User: The target is an HMA domain-containing protein from Clostridia.

Target sequence: MNVTKFSVENLNSSSDIESMRGAVQSLDGVHAVRVDNVSNTITVEYEDNLSTKKISDTINRYKQVRH

Starting antibody Fv, with heavy (HC) and light (LC) chains each numbered sequentially: VH: QVQLVQSGAEVKKPGSSVKVSCKASGGRISFAYIGWVRQAPGQGLEWVGSVDFLDGITNYARKFQGRVTITADKSSNIAYMELTSLRFEDTAVYYCARIGDPTVSLSGGYSARLLGVWGQGTTVTVSS VL: QSALTQPPSASGSPGQSVTISCTGTYNDIGGYNGVSWYQQHAGKVPKLMIFEFSKRASGVPDRFSGSKSGNTASLTVSGLQAEDEADYYCSSYDSSLNNFVFGGGTKLTVL

The predicted pose of the binder on its target:
């Protein structure tokens, strides 16, 4: 079980936040998602067999993940 | 399921320091911010600051910057709030609270902007 | 001095409805920041009742409801019961202060 905090571009639009959280939560192997639109982070708990690339690609459909 | 248990009451002199502990038990702590809220006798709730258990990043209310240090020990699941240069007006009950609650936030929220689980409070009395 | 304004008191008789207001600025309530409501009985710890304006926390009776209109959030307690006598606080995140803020609290009395 892994936990990763992804930094993203501004999470100031409420219209995309729930869709993004839902998409990440629906990934096979994701157990929980925390979105923080103050720090612009998404924290994901997921199984070892799910890659961070799959998660970040899903997030990037809505907001750009920062490095 | 998640419980927050705080250290016992403290009586301190002005100019001294106090360090209050908050032990989290049960549940998933990895998504926890631990926040600190105080309440002076007969007064309302006042925000002090927070720490993310994952990486130790803190956020302090401006009123307390320079006097407060909030830390998290991930290995023991204990958060600490230390307040220095105590004054009479620092007499209050200090609560820790878990910011966000996976069972509450996941049901329909995408914001970690609620205080879902509270500790029992720690009374700090500043008296000469 | 509170960024969120609540009436200091409210009252009602058993079975009635009481509404408590929480008025803020655009950055607190008028924008999309979510409001939470906390109940505190005398000598007890606060308990989360409502989050994100209108969602009930687990185990909170249906007679507690929340709403938002413009820059005001409201907590409504219907079917008022003696055990509802408590202090009620609204809370939100103030983006200009980068912190949580609380209203001053409302003492609800059941007559």
């Amino acid at each position: 079980m892994n936990v990763t905090k992804f930094s993203v571009e501004n999470l100031n639009s409420s219209s995309d936040i729930e869709s993004m959280r839902g998409a990440v939560q629906s990934l096979d192997g994701v157990h929980a998602v925390r979105v923080d639109n103050v720090s612009n982070t998404i924290t994901v708990e997921y199984e070892d067999n799910l890659s961070t690339k799959k998660i970040s690609d899903t997030i990037n459909r809505y907001k750009q993940v920062r490095h | 399921q998640v419980q927050l248990v705080q250290s016992g009451a403290e009586v301190k002199k002005p100019g001294s320091s106090v360090k209050v502990s908050c032990k989290a038990s049960g549940g998933r702590i990895s998504f926890a911010y631990i926040g600190w809220v105080r309440q002076a006798p007969g007064q309302g709730l006042e925000w002090v600051g927070s720490v993310d258990f994952l990486d130790g990043i803190t956020n302090y209310a401006r009123k307390f910057q320079g006097r407060v240090t909030i830390t998290a020990d991930k290995s023991s699941n204990i958060a600490y709030m230390e307040l220095t240069s105590l004054r009479f007006e620092d007499t209050a009950v200090y609560y820790c609270a878990r910011i966000g609650d996976p069972t509450v936030s996941l049901s329909g929220g995408y914001s970690a902007r609620l205080l879902g689980v509270w500790g029992q409070g720690t009374t700090v009395t500043v008296s000469s | 001095q509170s960024a969120l304004t609540q009436p200091p008191s409210a009252s009602g008789s058993p079975g009635q409805s009481v509404t408590i207001s929480c008025t803020g600025t655009y950055n607190d309530i008028g924008g999309y920041n979510g409001v939470s409501w906390y109940q505190q009985h005398a000598g007890k710890v606060p308990k989360l009742m409502i989050f994100e304006f209108s969602k009930r926390a687990s185990g909170v009776p249906d007679r507690f409801s929340g709403s938002k209109s413009g820059n005001t959030a409201s907590l409504t307690v219907s079917g008022l019961q003696a055990e509802d006598e408590a202090d009620y606080y609204c809370s939100s995140y103030d983006s200009s202060l980068n912190n949580f803020v609380f209203g001053g609290g409302t003492k609800l009395t059941v007559l």

All structures and outcomes here are computed predictions rather than measurements.

The first mutant changes HC phenylalanine 31 to methionine and glycine 108 to aspartate. In CDR-H1, Phe31 touches target Val3, Ala32, Arg34, Thr43 and Val44; Gly108 has no steady partner. Is weaker binding predicted?

Model: No, better binding is predicted, so both substitutions stay. Met31 keeps a backbone hydrogen bond to target Arg34 but loses Val3 and Val44, while Asp108 gains no steady partner. The contacts don't explain the improvement.

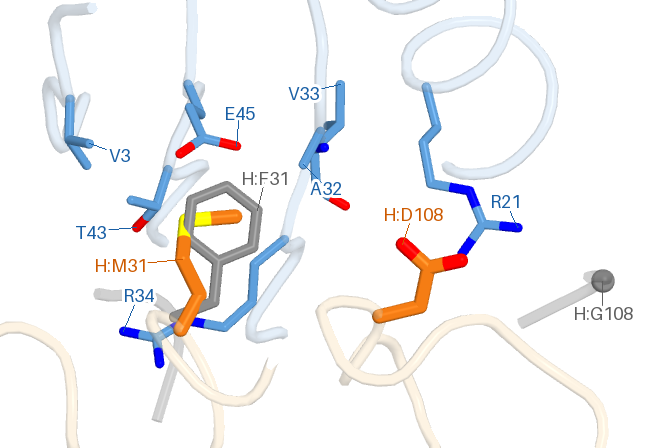
HC phenylalanine 31 to methionine and glycine 108 to aspartate (old gray, new orange), with target Ala32, Arg34 and Thr43 (blue). Each close-up shows one of several predicted models, with close polar atoms joined by dashes; the text follows the consensus of the predictions, so the two can differ.

User: Give a verdict on HC aspartate 52 to serine with LC tyrosine 32 to valine. Asp52, in CDR-H2, forms salt bridges with target Lys5 and Arg34; Tyr32 touches target Asn12.

Model: Predicted binding is far looser than for the best design so far. No reliable pose emerges, but losing those bridges is a plausible cause.

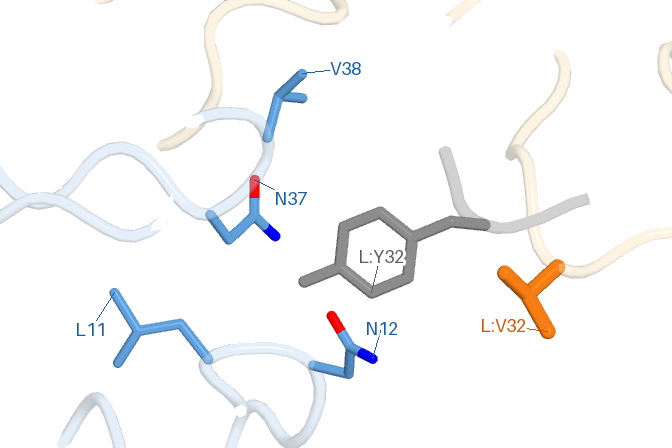
LC tyrosine 32 to valine, overlaid on the earlier pose, with target Asn12 and Val38.

User: Is predicted binding enhanced by LC tyrosine 32 to histidine and tyrosine 93 to leucine? The tyrosines touch target Asn12 and Val38, respectively.

Model: No, it is predicted to be essentially unaltered, and neither is kept. His32 loses its contact while Leu93 still meets target Val38, suggesting neither tyrosine is essential.

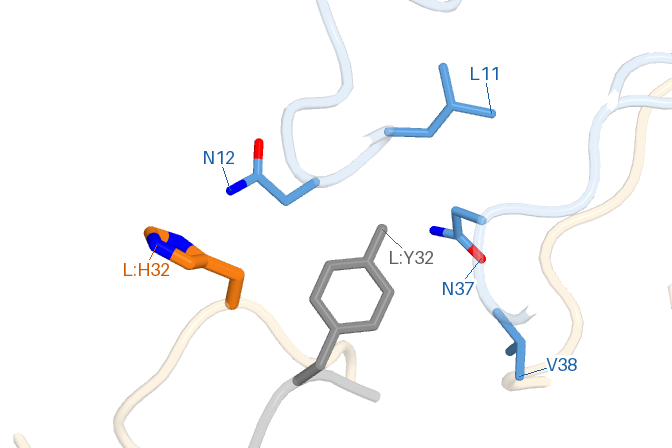
LC tyrosine 32 to histidine, with target Asn12 and Val38.

User: I'm curious whether HC arginine 28 to serine and tyrosine 33 to glutamate are expected to hold the target more firmly. Arg28 pairs with target Glu45; Tyr33 hydrogen-bonds to target Arg34 and Asp36.

Model: No, less firmly, according to the prediction. The pose is uncertain, but serine cannot form a salt bridge, and glutamate may repel target Asp36.

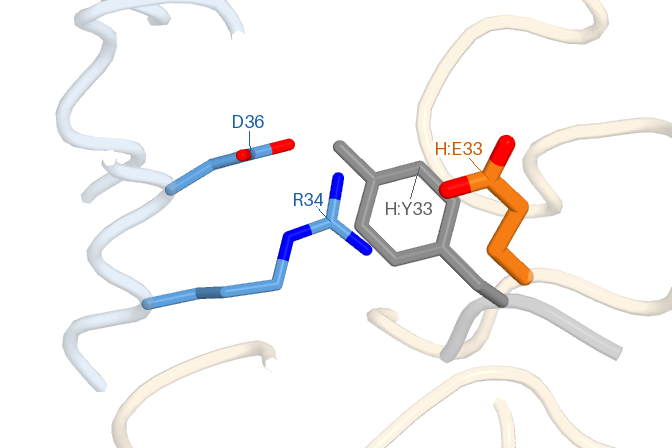
HC tyrosine 33 to glutamate, with target Arg34 and Asp36.

User: Would HC arginine 28 to phenylalanine, alanine 32 to lysine and arginine 113 to leucine leave modelled binding unaffected? The arginines pair with target Glu45 and Asp36, respectively; Ala32 grazes target Arg34.

Model: No, predicted binding drops. Removing both salt bridges may be responsible, though no dependable pose shows this.

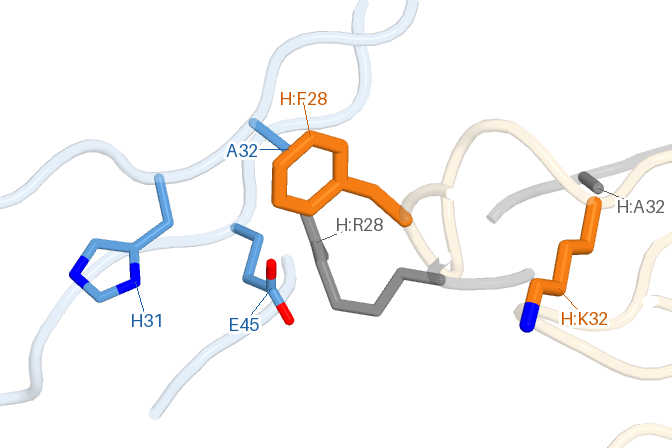
HC arginine 28 to phenylalanine and alanine 32 to lysine, overlaid on the earlier pose, with target His31 and Glu45.

User: Is weaker binding predicted for HC tyrosine 110 to histidine and arginine 113 to isoleucine, both in CDR-H3? Tyr110 rests against target Ile17 and Val35; Arg113 meets target Asp36 and Val38.

Model: Yes, weaker binding is predicted. His110 keeps its neighbors and adds target Asn37, but Ile113 loses steady contact, so the missing salt bridge is the likelier cause.

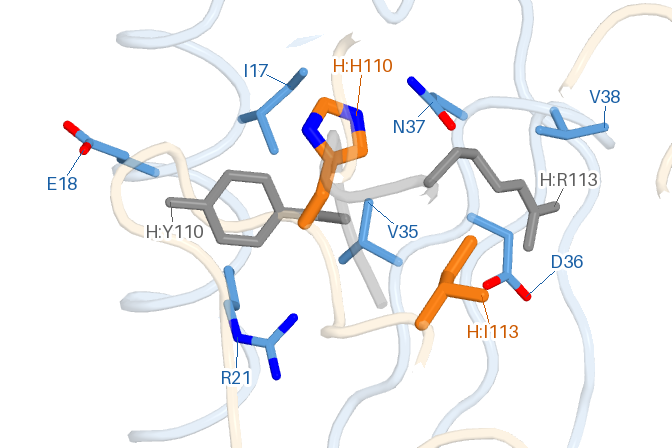
HC tyrosine 110 to histidine and arginine 113 to isoleucine, with target Ile17 and Asp36.

User: What is the verdict on HC tyrosine 33 to arginine and aspartate 52 to alanine? Between them, the originals engage target Lys5, Arg34 and Asp36.

Model: Far looser, by prediction, with no trustworthy pose. Adding positive charge and removing negative charge beside target Arg34 probably turns attraction into repulsion.

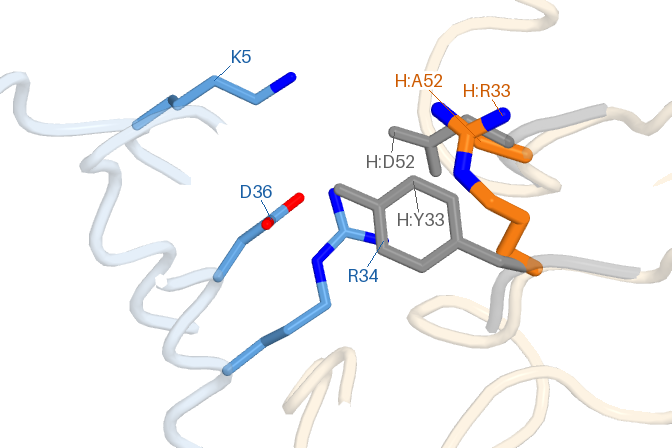
HC tyrosine 33 to arginine and aspartate 52 to alanine, overlaid on the earlier pose, with target Lys5, Arg34 and Asp36.

User: Does HC arginine 113 to histidine alone, replacing target Asp36's salt-bridge partner, enhance computed binding?

Model: No, predicted binding is diminished. His113 lies against target Asn37 and Val38 but forms no bridge, presumably because histidine is mostly uncharged.

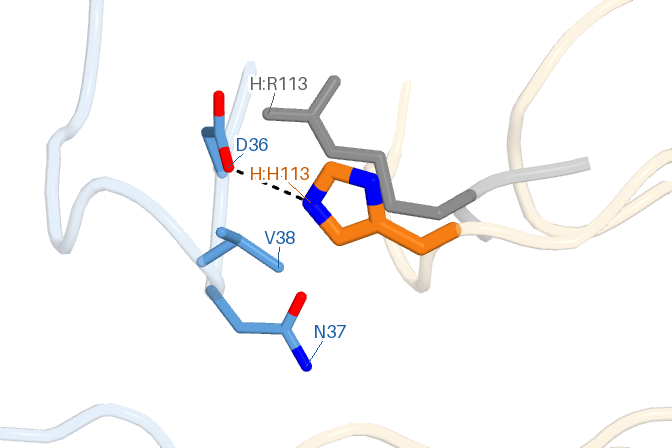
HC arginine 113 to histidine, with target Asp36, Asn37 and Val38.

User: Is the target expected to be held more firmly with HC aspartate 55 to tryptophan, HC arginine 113 to tyrosine and LC tyrosine 32 to tryptophan? Asp55 and Arg113 pair with target Lys5 and Asp36, respectively; Tyr32 touches target Asn12.

Model: No, far less firmly, as modelled. The pose is unresolved; bulky neutral rings probably sacrifice both salt bridges and may crowd the interface.

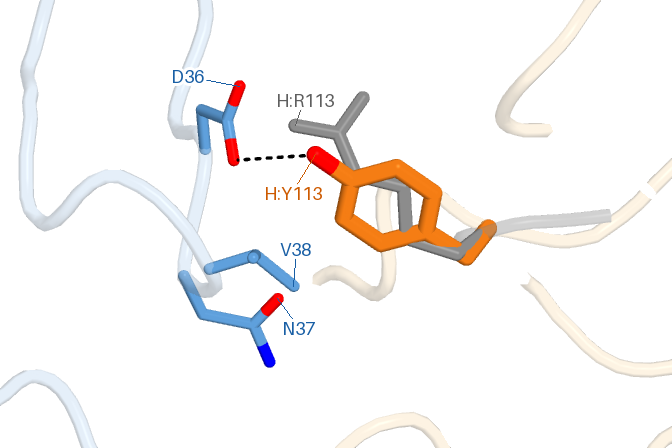
HC arginine 113 to tyrosine, with target Asp36 and Val38.

User: Is it true that HC serine 30 to arginine and tyrosine 110 to arginine leave modelled binding unaffected? Ser30 brushes target Glu45; Tyr110 touches target Ile17 and Val35.

Model: No, predicted binding rises, and both carry forward. The pose shifts: Arg30 hydrogen-bonds to the backbone of target Met1 and touches Val3, while Arg110 meets target Ile17 and Asn37. Arginine's reach may help at either position.

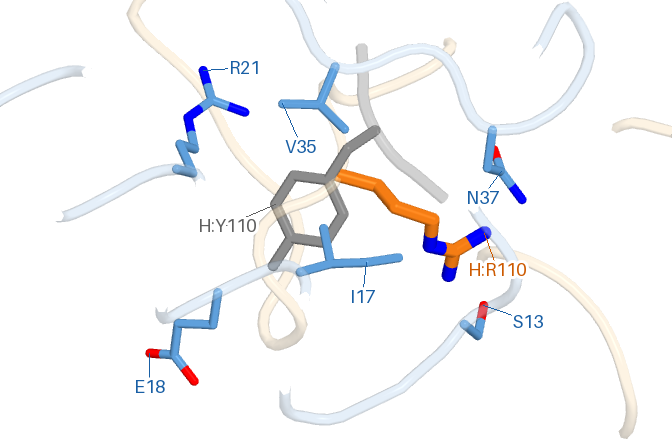
HC tyrosine 110 to arginine, with target Ile17 and Asn37.

User: Is weaker binding predicted with HC valine 104 to isoleucine and aspartate 108 to leucine? Val104 grazes target Arg21; Asp108 now shares a backbone hydrogen bond with target Glu18.

Model: No, comparable binding is expected, and neither stays. In a shifted pose, Ile104 has no steady partner, while Leu108 touches target Arg34 and hydrogen-bonds to Val35's backbone. Losses elsewhere may offset these gains.

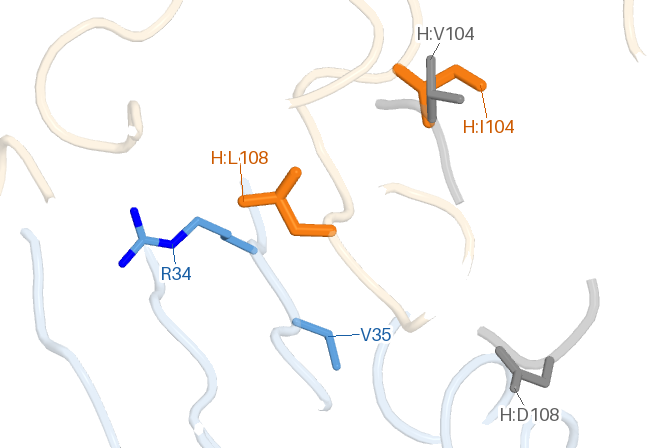
HC valine 104 to isoleucine and aspartate 108 to leucine, with target Arg34 and Val35 and the old binder overlaid on the new pose.

User: Is predicted binding tighter, looser or the same for HC arginine 113 to lysine? Arg113 still pairs with target Asp36.

Model: Tighter, by prediction, making this the best design so far. Lys113 keeps the bridge and touches target Val38, which LC Tyr93 releases. Lysine may supply the same charge with a better fit.

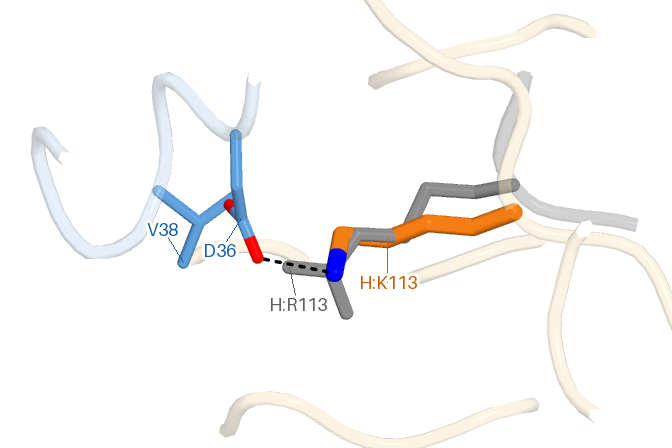
HC arginine 113 to lysine, with target Asp36 and Val38.

User: Do HC isoleucine 57 to valine, HC serine 111 to isoleucine and LC alanine 57 to proline enhance computed binding? Ile57 grazes target Lys5; Ser111 touches target Arg34 and hydrogen-bonds to Arg21 and Val35; Ala57 lacks steady contacts.

Model: Yes, predicted binding is enhanced, and all three stay. Ile111 loses target Arg21, keeps the backbone bond to Val35, and lies against Arg34 and Asp36. The other two gain no contacts, so this packing may be responsible, though no mutant isolates it.

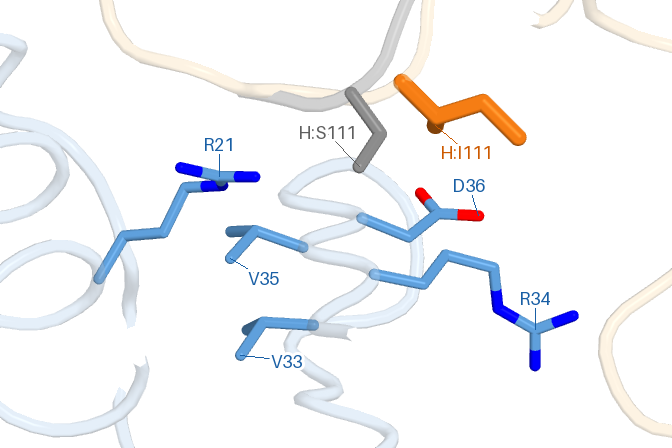
HC serine 111 to isoleucine, with target Arg34, Val35 and Asp36.

User: I wonder whether HC alanine 32 to tryptophan, HC leucine 54 to serine and LC tyrosine 32 to leucine are expected to give firmer binding. Ala32 brushes target Arg34, Leu54 touches target Val3 and Lys5, and Tyr32 now meets target Val38.

Model: Yes, firmer binding is predicted, and all are kept. Trp32 and Ser54 only skim the target, and Leu32 has no steady contact. The benefit may be indirect: HC Met31 gains target Val3 and Val44, and HC Arg28 gains target His31.

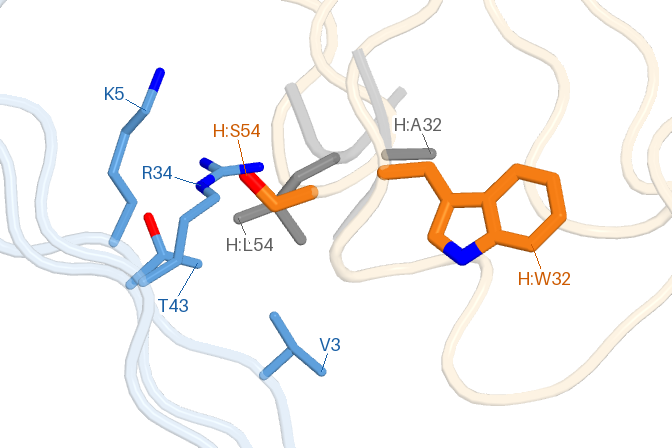
HC leucine 54 to serine and alanine 32 to tryptophan, with target Val3, Lys5 and Arg34.

User: Would HC serine 105 to glycine leave modelled binding unaffected? Ser105 grazes target Arg21 and Val33.

Model: Yes, predicted binding is essentially unaffected, so serine stays. Gly105 has no steady partner, suggesting those faint contacts matter little.

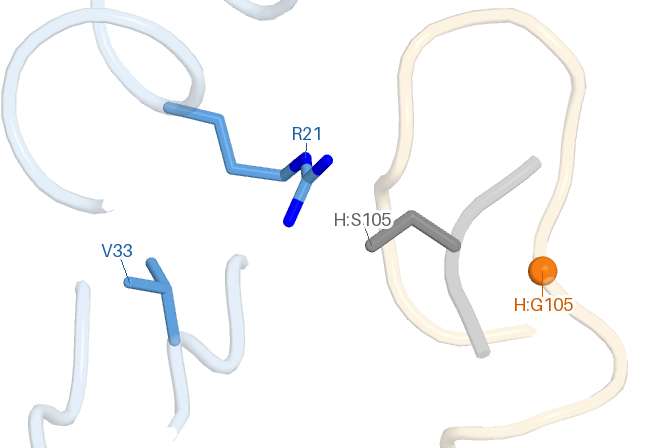
HC serine 105 to glycine, with target Arg21 and Val33.

User: Which design is best overall, and what does this target want?

Model: The best, with a confidently modelled interface and far better predicted binding than the start, is: VH: QVQLVQSGAEVKKPGSSVKVSCKASGGRIRMWYIGWVRQAPGQGLEWVGSVDFSDGVTNYARKFQGRVTITADKSSNIAYMELTSLRFEDTAVYYCARIGDPTVSLSDGRIAKLLGVWGQGTTVTVSS VL: QSALTQPPSASGSPGQSVTISCTGTYNDIGGLNGVSWYQQHAGKVPKLMIFEFSKRPSGVPDRFSGSKSGNTASLTVSGLQAEDEADYYCSSYDSSLNNFVFGGGTKLTVL

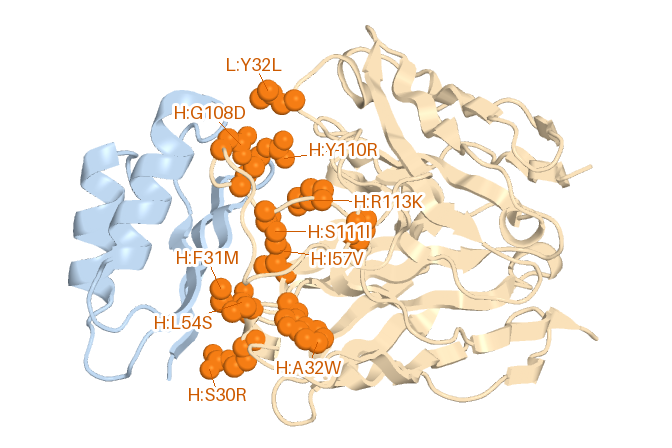
The final complex, with target pale blue, binder pale orange and substituted side chains as orange spheres.

The predictions favor complementary charges: HC Asp52 and Asp55 facing target Lys5, with Asp52 also engaging target Arg34; HC Arg28 facing target Glu45; and a positive side chain, preferably lysine, at HC 113 facing target Asp36. Only that last pairing is probed by single substitutions.

They also favor flexible hydrophobic packing from HC Met31 across the target's strands, hydrogen bonding from HC Tyr33 to target Asp36, and HC Ile111 against target Arg34 and Asp36. Long arginines at HC 30 and 110 may help, while LC 32 and 93 appear more tolerant. The predictions disfavor mutants that trade salt bridges for neutral side chains or put a charge at HC 33.